# Designing an antibody against a winged helix-turn-helix regulator

The target is a winged helix-turn-helix transcriptional regulator from Candidatus Faecousia sp., or possibly one domain of it. The site is mostly helical, mixing hydrophobic and charged side chains, and includes a short loop.

Target sequence: MTQSKFGVCPLFTFEKIISGKWMLPVLHRVEQNDGIRFGALLRCFPEITKATLTKQLRKLERVGFVSRTEREGYPRNVEYHLTAVGQEFLRVFSKVEDWCEIYLSDKAERQAKASSQQEGT

Starting antibody Fv: VH: EVQLQQSGAELVRPGALVKLSCKASGFTFDDYKIHWVKQRPEQGLEWIGWIITSFGKAIYDPRFRGKASITADTSSNTAYLQLSSLTSEDAAVYYCATTQRHLFGLMDYWGQGTTLTVSA VL: DIQMTQSPSSLFASLGGKVTITCKASQDIGNMLAWFQHKPGKGPRLLIHYASTLQPGIPSRFSGSGSGRDYSFSISNLEPEDIATYYCLQYRVLRTFGGGTKLEIK

In silico complex, binder last:
């Protein structure tokens, strides 16, 4: 069967959403500048290609974190906005980041203490 | 609209203890992180540490462990930096800083700074 | 912990010119690098994060680049308001400022 008869695991879904080099940086930039245009986004990331940025924005739109607005007229302008779902995701991810900071700080202290005790014997 | 208001200048003796304050207002979140940064004219900026208020946990640069203590009172939105066993090397301007962005815990909002003078 | 070596420590430049400041990390920091402007009597101002991403409201004459351990910051079309001390900051493991670069304009 191409799909499991048991539902998709939420943690595997989360893992797929957060994968890739550019997704979080692009999402963060949209948070900083709501309504940012494609050209401005492209200029924020000098090393990203137009094709790669397009792919990342499509992924963010598909998962519901950003919305895309086309302004009528000439030239055409595309604006990207952070959705309520996107903002909720960033709040959750911020807690994960905070936990990681604390975990790494505590780990470094335990390792430093263990090394000092071995050397001080 | 985020504003950080720091306590006024301090003049203290060597060996003493001082507690500096940083009151935050204008946040759109109830969960925030306050950094403390030391600035001496010839030494530049030094990151002391930060407090992650949602976990009640302070994290320090190793050079400031035993010197600095960072706490917060969430009911008054005030963070504190306590410095102990003061020496002339502790004389500096101290800044608090925070962010309104969710990711990366950067310092895009800064207090005005508090000058600490240590005199013999 | 991660050490940051910032160069040069001071610069003199002409209005309308361009300057470049570098920071080298003691290990790979994965573009987790910011640039700050600091003027006397004020708190520092965040200009750039994630090596090259401009903060909202920062003029495009400020730019950043680099990867791994090696990062650069440039100001083009220098204006009198750019007189300041500039710092890099790594934020991959804790936070570490570079030594700073004092910019003076004639």
């Amino acid at each position: 069967m191409t799909q499991s008869k048991f539902g998709v695991c939420p943690l595997f879904t989360f893992e797929k959403i957060i994968s890739g080099k550019w997704m979080l940086p692009v999402l963060h930039r949209v948070e900083q500048n709501d309504g940012i245009r494609f050209g401005a986004l492209l200029r924020c990331f000098p090393e990203i290609t137009k094709a790669t940025l397009t792919k990342q924005l499509r992924k963010l739109e598909r998962v519901g974190f950003v919305s895309r607005t086309e302004r009528e007229g000439y030239p055409r302008n595309v604006e990207y906005h952070l959705t309520a779902v996107g903002q909720e995701f960033l709040r959750v991810f911020s807690k994960v980041e905070d936990w990681c900071e604390i975990y790494l700080s505590d780990k470094a202290e335990r390792q430093a203490k263990a090394s000092s005790q071995q050397e001080g014997t | 609209e985020v504003q950080l208001q720091q306590s006024g200048a301090e003049l203290v003796r060597p060996g003493a203890l001082v507690k500096l304050s940083c009151k935050a207002s204008g946040f759109t979140f109830d969960d925030y992180k306050i950094h403390w940064v030391k600035q001496r004219p010839e030494q530049g900026l030094e990151w002391i540490g930060w407090i992650i208020t949602s976990f009640g946990k302070a994290i320090y640069d190793p050079r400031f462990r035993g010197k600095a203590s960072i706490t917060a009172d969430t009911s008054s939105n005030t963070a504190y930096l306590q410095l102990s066993s003061l020496t002339s090397e502790d004389a500096a301007v101290y800044y608090c800083a925070t962010t309104q962005r969710h990711l990366f815990g950067l310092m895009d909002y800064w207090g005005q700074g508090t000058t600490l003078t240590v005199s013999a | 912990d991660i050490q940051m070596t910032q160069s040069p420590s001071s610069l003199f430049a002409s209005l309308g010119g361009k300057v470049t400041i570098t920071c080298k990390a003691s290990q790979d920091i994965g573009n987790m690098l910011a640039w700050f402007q600091h003027k006397p009597g004020k708190g520092p101002r965040l200009l750039i994060h994630y090596a090259s991403t401009l903060q909202p409201g920062i003029p495009s004459r400020f730019s950043g680049s680099g990867s791994g351990r090696d990062y650069s910051f440039s100001i083009s079309n220098l204006e009198p308001e750019d007189i300041a001390t500039y710092y890099c900051l790594q934020y991959r493991v804790l936070r570490t400022f570079g030594g700073g670069t004092k910019l003076e304009i004639k």

All structures and binding outcomes here are computed predictions, not measurements. Numbering is sequential along each chain. Antibody residues are marked heavy or light, and unmarked residues are the target's. Each step edits the working design, the best so far, and is carried forward only if it ranks higher.

## The heavy-chain loops and the target helices

What happens with heavy F104I/G105Q and light R95Q? The design ranks far lower and has no reliable modelled pose. Beforehand, heavy F104 rests against H28 and hydrogen-bonds through its backbone to E97, heavy G105 grazes E97, and light R95 forms a salt bridge with E101. Lost packing, crowding or lost charge pairing could each be responsible.

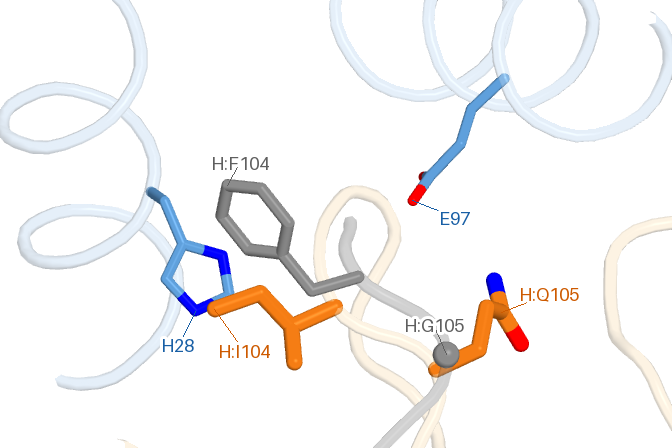
Heavy F104I/G105Q near H28 and E97, with old side chains gray, new ones orange and target residues blue. The close-ups each come from a single predicted structure, whose polar contacts are dashed; only those that persist from model to model count as bonds in the text.

How does heavy I59H with light H49T/T53D fare? It is predicted to be neutral. Heavy H59 trades packing against E101 for a hydrogen bond to D106, and heavy K33 gains a salt bridge to E101. These may offset the light chain's lost Q32 hydrogen bond and R29 packing.

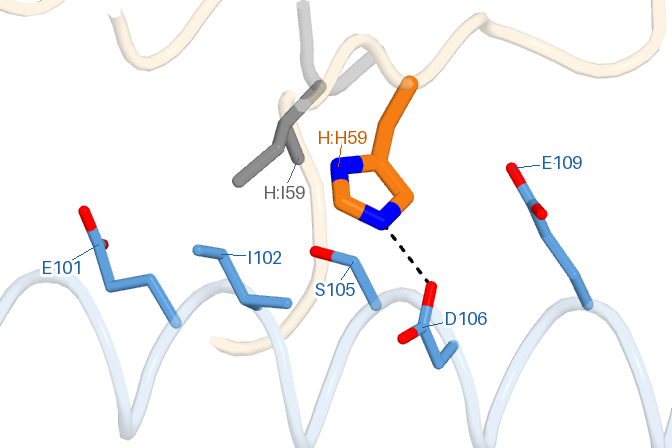
Heavy I59H beside E101, I102, S105 and D106.

What about heavy K33A/F104Y with light H49S? This is a poorer predicted binder, with a pose too uncertain to interpret. Alanine cannot reproduce heavy K33's salt bridge to D98, a plausible cost that cannot be separated from the other edits.

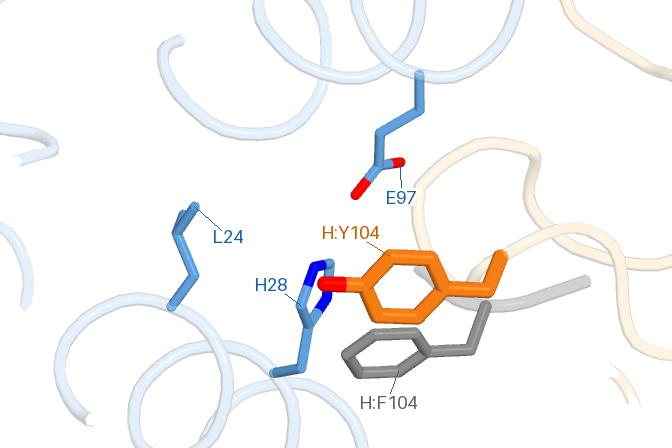
Heavy F104Y near L24, H28 and E97.

What do heavy D31N/H102Q and light N31Q do? The design ranks about the same. Heavy Q102 still lies against L90 and R91, exchanging contact with E31 for a hydrogen bond to the R91 backbone. The other new residues only brush the target.

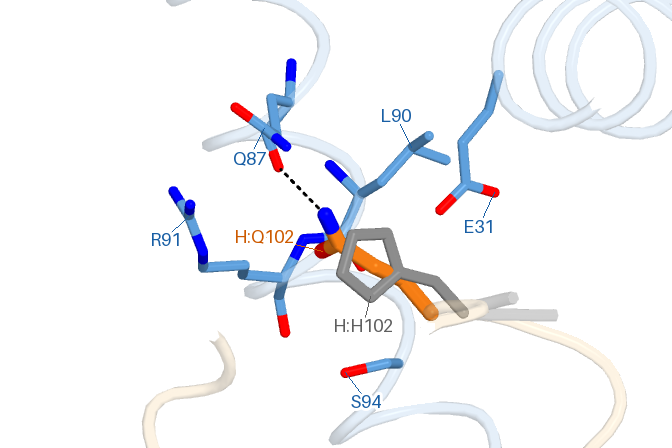
Heavy H102Q among E31, L90 and R91.

Where does heavy W50Y/H102G/L103H rank? It ranks lower. Heavy Y50 and H103 add hydrogen bonds to E101 and H28, respectively, but heavy positions 102 and 103 give up packing against E31, L90, R91 and F93. The polar bonds apparently do not repay that loss.

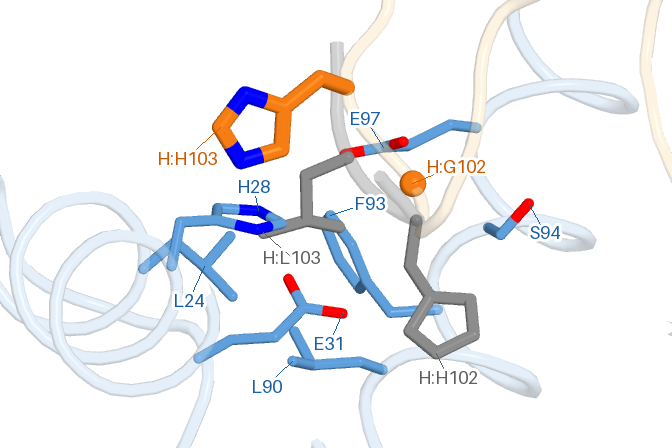
Heavy H102G/L103H near H28, E31, L90 and F93.

## The target loop and neighboring helices

What follows from heavy R101Y/H102P with light L54F? It ranks far higher and becomes the working design. Heavy Y101 loses arginine's hydrogen bond to Q32 but adds packing against H28, while heavy P102 keeps E31 and L90. Light F54 settles against C44 and P46, with a backbone hydrogen bond to C44, and heavy F104 now reaches L24 and P25. Broad rings and a proline-stiffened loop may both help.

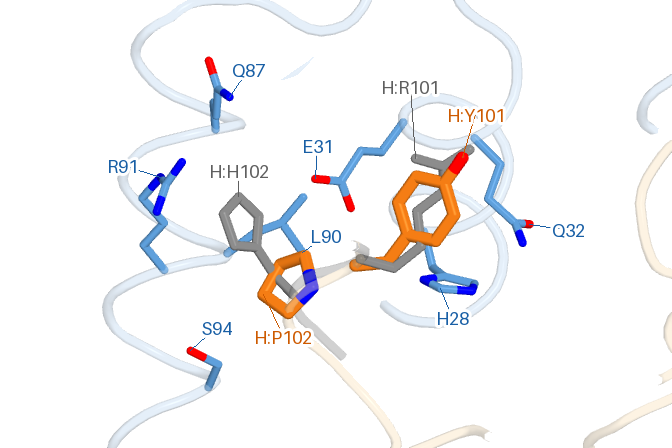
Heavy R101Y/H102P beside H28, E31, Q32 and L90.

How does light Y50Q/Q55E/V93F compare? It is a better predicted binder and is carried forward. Light F93 reaches L104, S105 and A108, where valine makes no lasting contact, and light E55 hydrogen-bonds to Q32. These gains seem to outweigh losing light Y50's packing against K21, W22 and P25.

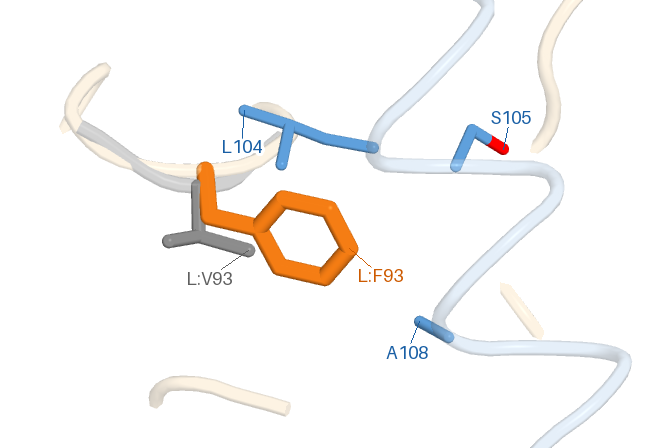
Light V93F beside L104, S105 and A108.

What is the effect of heavy L103P with light T53S/F54Y? It is predicted to be strongly deleterious. Heavy L103 nestles among L24, L90, F93 and S94, whereas proline lies only against H28. Light S53 loosens its contact with F45, and light Y54 slips off C44 and P46. Lost nonpolar packing on either chain could explain the drop.

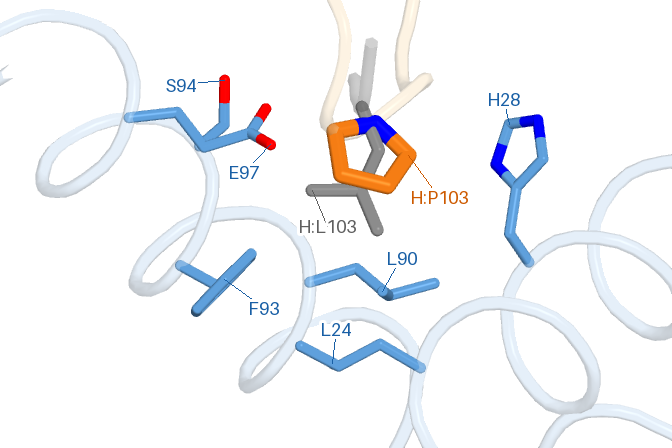
Heavy L103P among L24, H28, L90 and F93.

What of heavy F55M with light F93I/R95K? The design ranks far lower. Light K95 preserves the E101 salt bridge, and heavy M55 keeps W99 and I102 while losing D98. Light I93 leaves the L104, S105 and A108 patch altogether, suggesting that a branched side chain lacks the ring's reach.

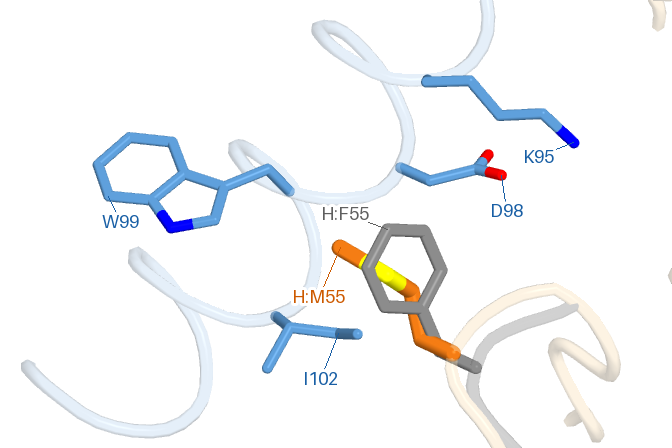
Heavy F55M near D98, W99 and I102.

How do heavy T99S/Q100R and light T53I perform? They are predicted to be beneficial and join the working design. Light I53 retains F45 and adds P25, nonpolar partners that plausibly suit isoleucine better than threonine. Heavy F104 also regains P25. Neither edited heavy position holds a stable target contact, though both could influence loop shape.

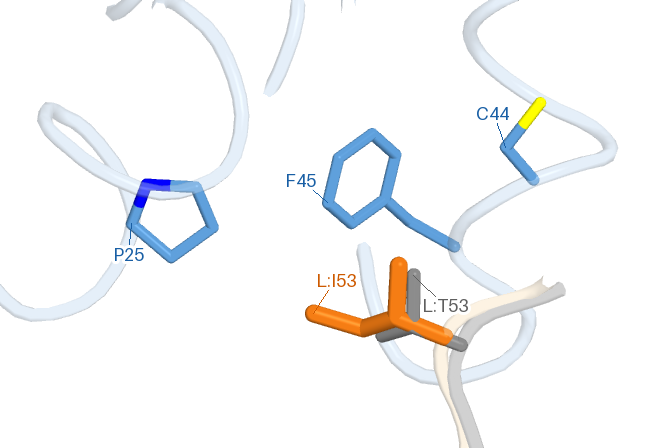
Light T53I beside P25, C44 and F45.

## The hydrophobic patch and its polar rim

What comes of heavy P102K/L103R with light E55N? The result is a much poorer predicted binder. Heavy R103 gains a salt bridge to E97 but leaves L90 and S94, heavy K102 loses proline's packing, and light N55 loses the Q32 hydrogen bond. Heavy F104 also lifts off L24 and P25, suggesting that the long, charged side chains unsettle the loop.

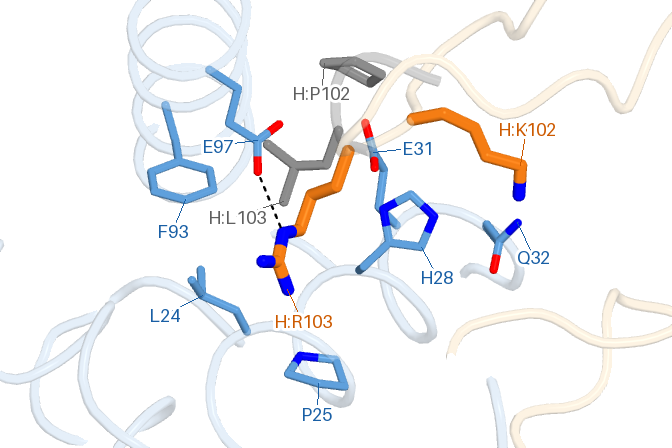
Heavy P102K/L103R near L24, H28, F93 and E97.

Where does heavy D31Y/I59V with light E55Y land? It ranks lower. Heavy Y31 replaces a salt bridge to K95 with packing and a hydrogen bond to S94. The shorter heavy V59 no longer reaches E101, and light Y55 drops the Q32 hydrogen bond. Any of these losses may contribute.

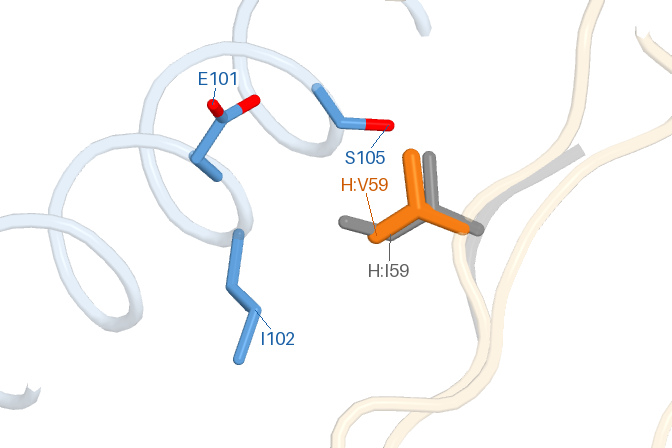
Heavy I59V beside E101, I102 and S105.

And heavy D31Y/F104R with light E55V? The design ranks far lower, and its placement on the target is uncertain. Arginine probably makes a poor substitute for heavy F104's ring against L24, P25 and H28, but the edits also remove the acidic partners of K95 and Q32.

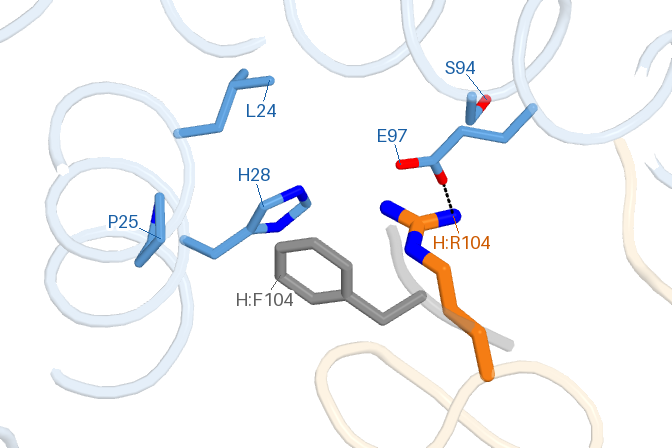
Heavy F104R near L24, P25, H28 and E97.

What does heavy I52R/L103R with light F54M yield? It is predicted to be strongly deleterious. Heavy R52 gains a salt bridge to D98 and hydrogen bonding to S94 but leaves I102. Heavy R103 loses F93 and S94, and light M54 keeps the C44 backbone bond without the ring's packing. Again, polar gains appear not to replace hydrophobic fit.

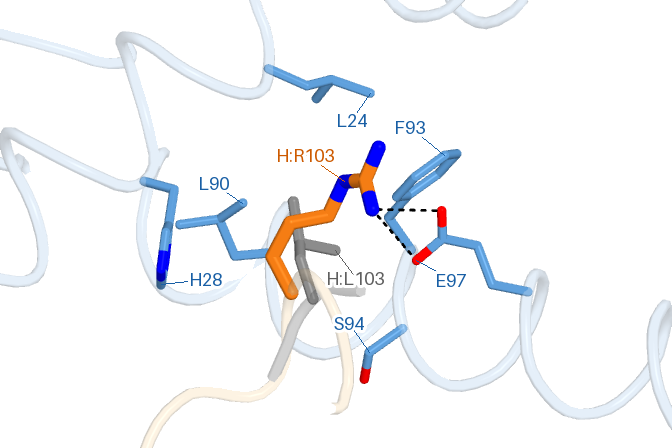
Heavy L103R among L24, L90, F93 and E97.

How does heavy A58T/P102G with light F93V rank? It ranks far lower. Heavy position 58 stays out of contact, heavy G102 loses E31 and L90, and light V93 misses the patch around L104. Neighboring heavy Y101 and L103 also shift their contacts, consistent with glycine loosening the loop.

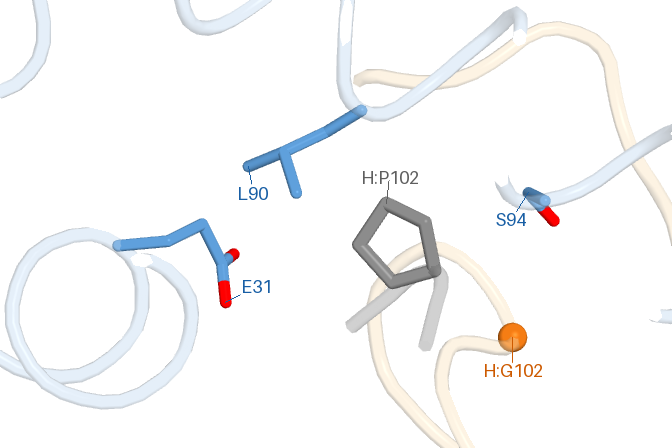
Heavy P102G near E31, L90 and S94.

What results from heavy D31A/Y101A with light I53L? This is a much poorer predicted binder. Heavy A31 gives up the K95 salt bridge, and heavy A101 only skims H28, E31 and Q32, which tyrosine covers. Light L53 keeps F45 but loses P25, so shape may matter there as well as hydrophobicity.

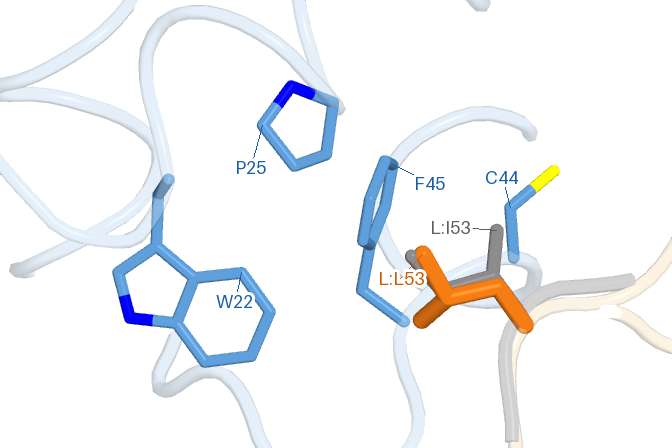
Light I53L beside W22, P25, C44 and F45.

## The whole interface

The best design carries heavy T99S/Q100R/R101Y/H102P and light Y50Q/T53I/L54F/Q55E/V93F. It ranks far higher than the start, with a confidently modelled interface.

Final sequence: VH: EVQLQQSGAELVRPGALVKLSCKASGFTFDDYKIHWVKQRPEQGLEWIGWIITSFGKAIYDPRFRGKASITADTSSNTAYLQLSSLTSEDAAVYYCATSRYPLFGLMDYWGQGTTLTVSA VL: DIQMTQSPSSLFASLGGKVTITCKASQDIGNMLAWFQHKPGKGPRLLIHQASIFEPGIPSRFSGSGSGRDYSFSISNLEPEDIATYYCLQYRFLRTFGGGTKLEIK

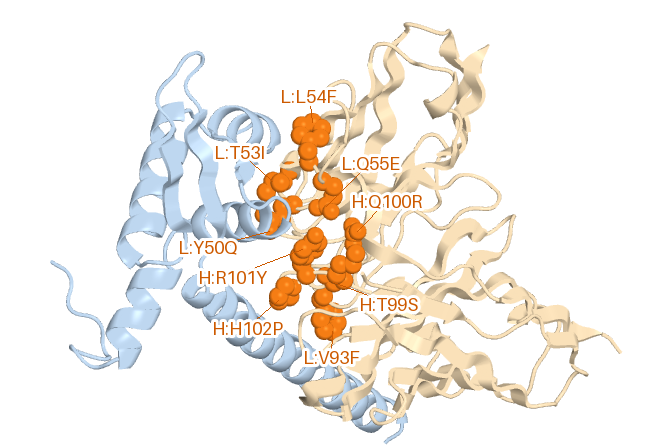
The final complex, with the target pale blue, the antibody pale orange and side chains that differ from the start as orange spheres.

Because the edits come in groups, preferences at single positions are inferences. The predictions favor a largely nonpolar heavy CDR3: tyrosine at 101 over H28, E31 and Q32, proline at 102 against L90, leucine at 103 among L24, L90 and F93, and phenylalanine at 104 against L24, P25 and H28. On the light chain, they favor isoleucine at 53 for P25 and F45, phenylalanine at 54 for C44 and P46, and phenylalanine at 93 for L104, S105 and A108.

Around these, the favored design keeps hydrophobic heavy I52, F55 and I59 against I102. It also pairs heavy D31 with K95, heavy K33 with D98, light R95 with E101 and light E55 with Q32. The predictions disfavor combinations that replace the contacting rings, put glycine or lysine at heavy 102, or swap heavy L103 for proline, histidine or arginine, even when new hydrogen bonds or salt bridges appear.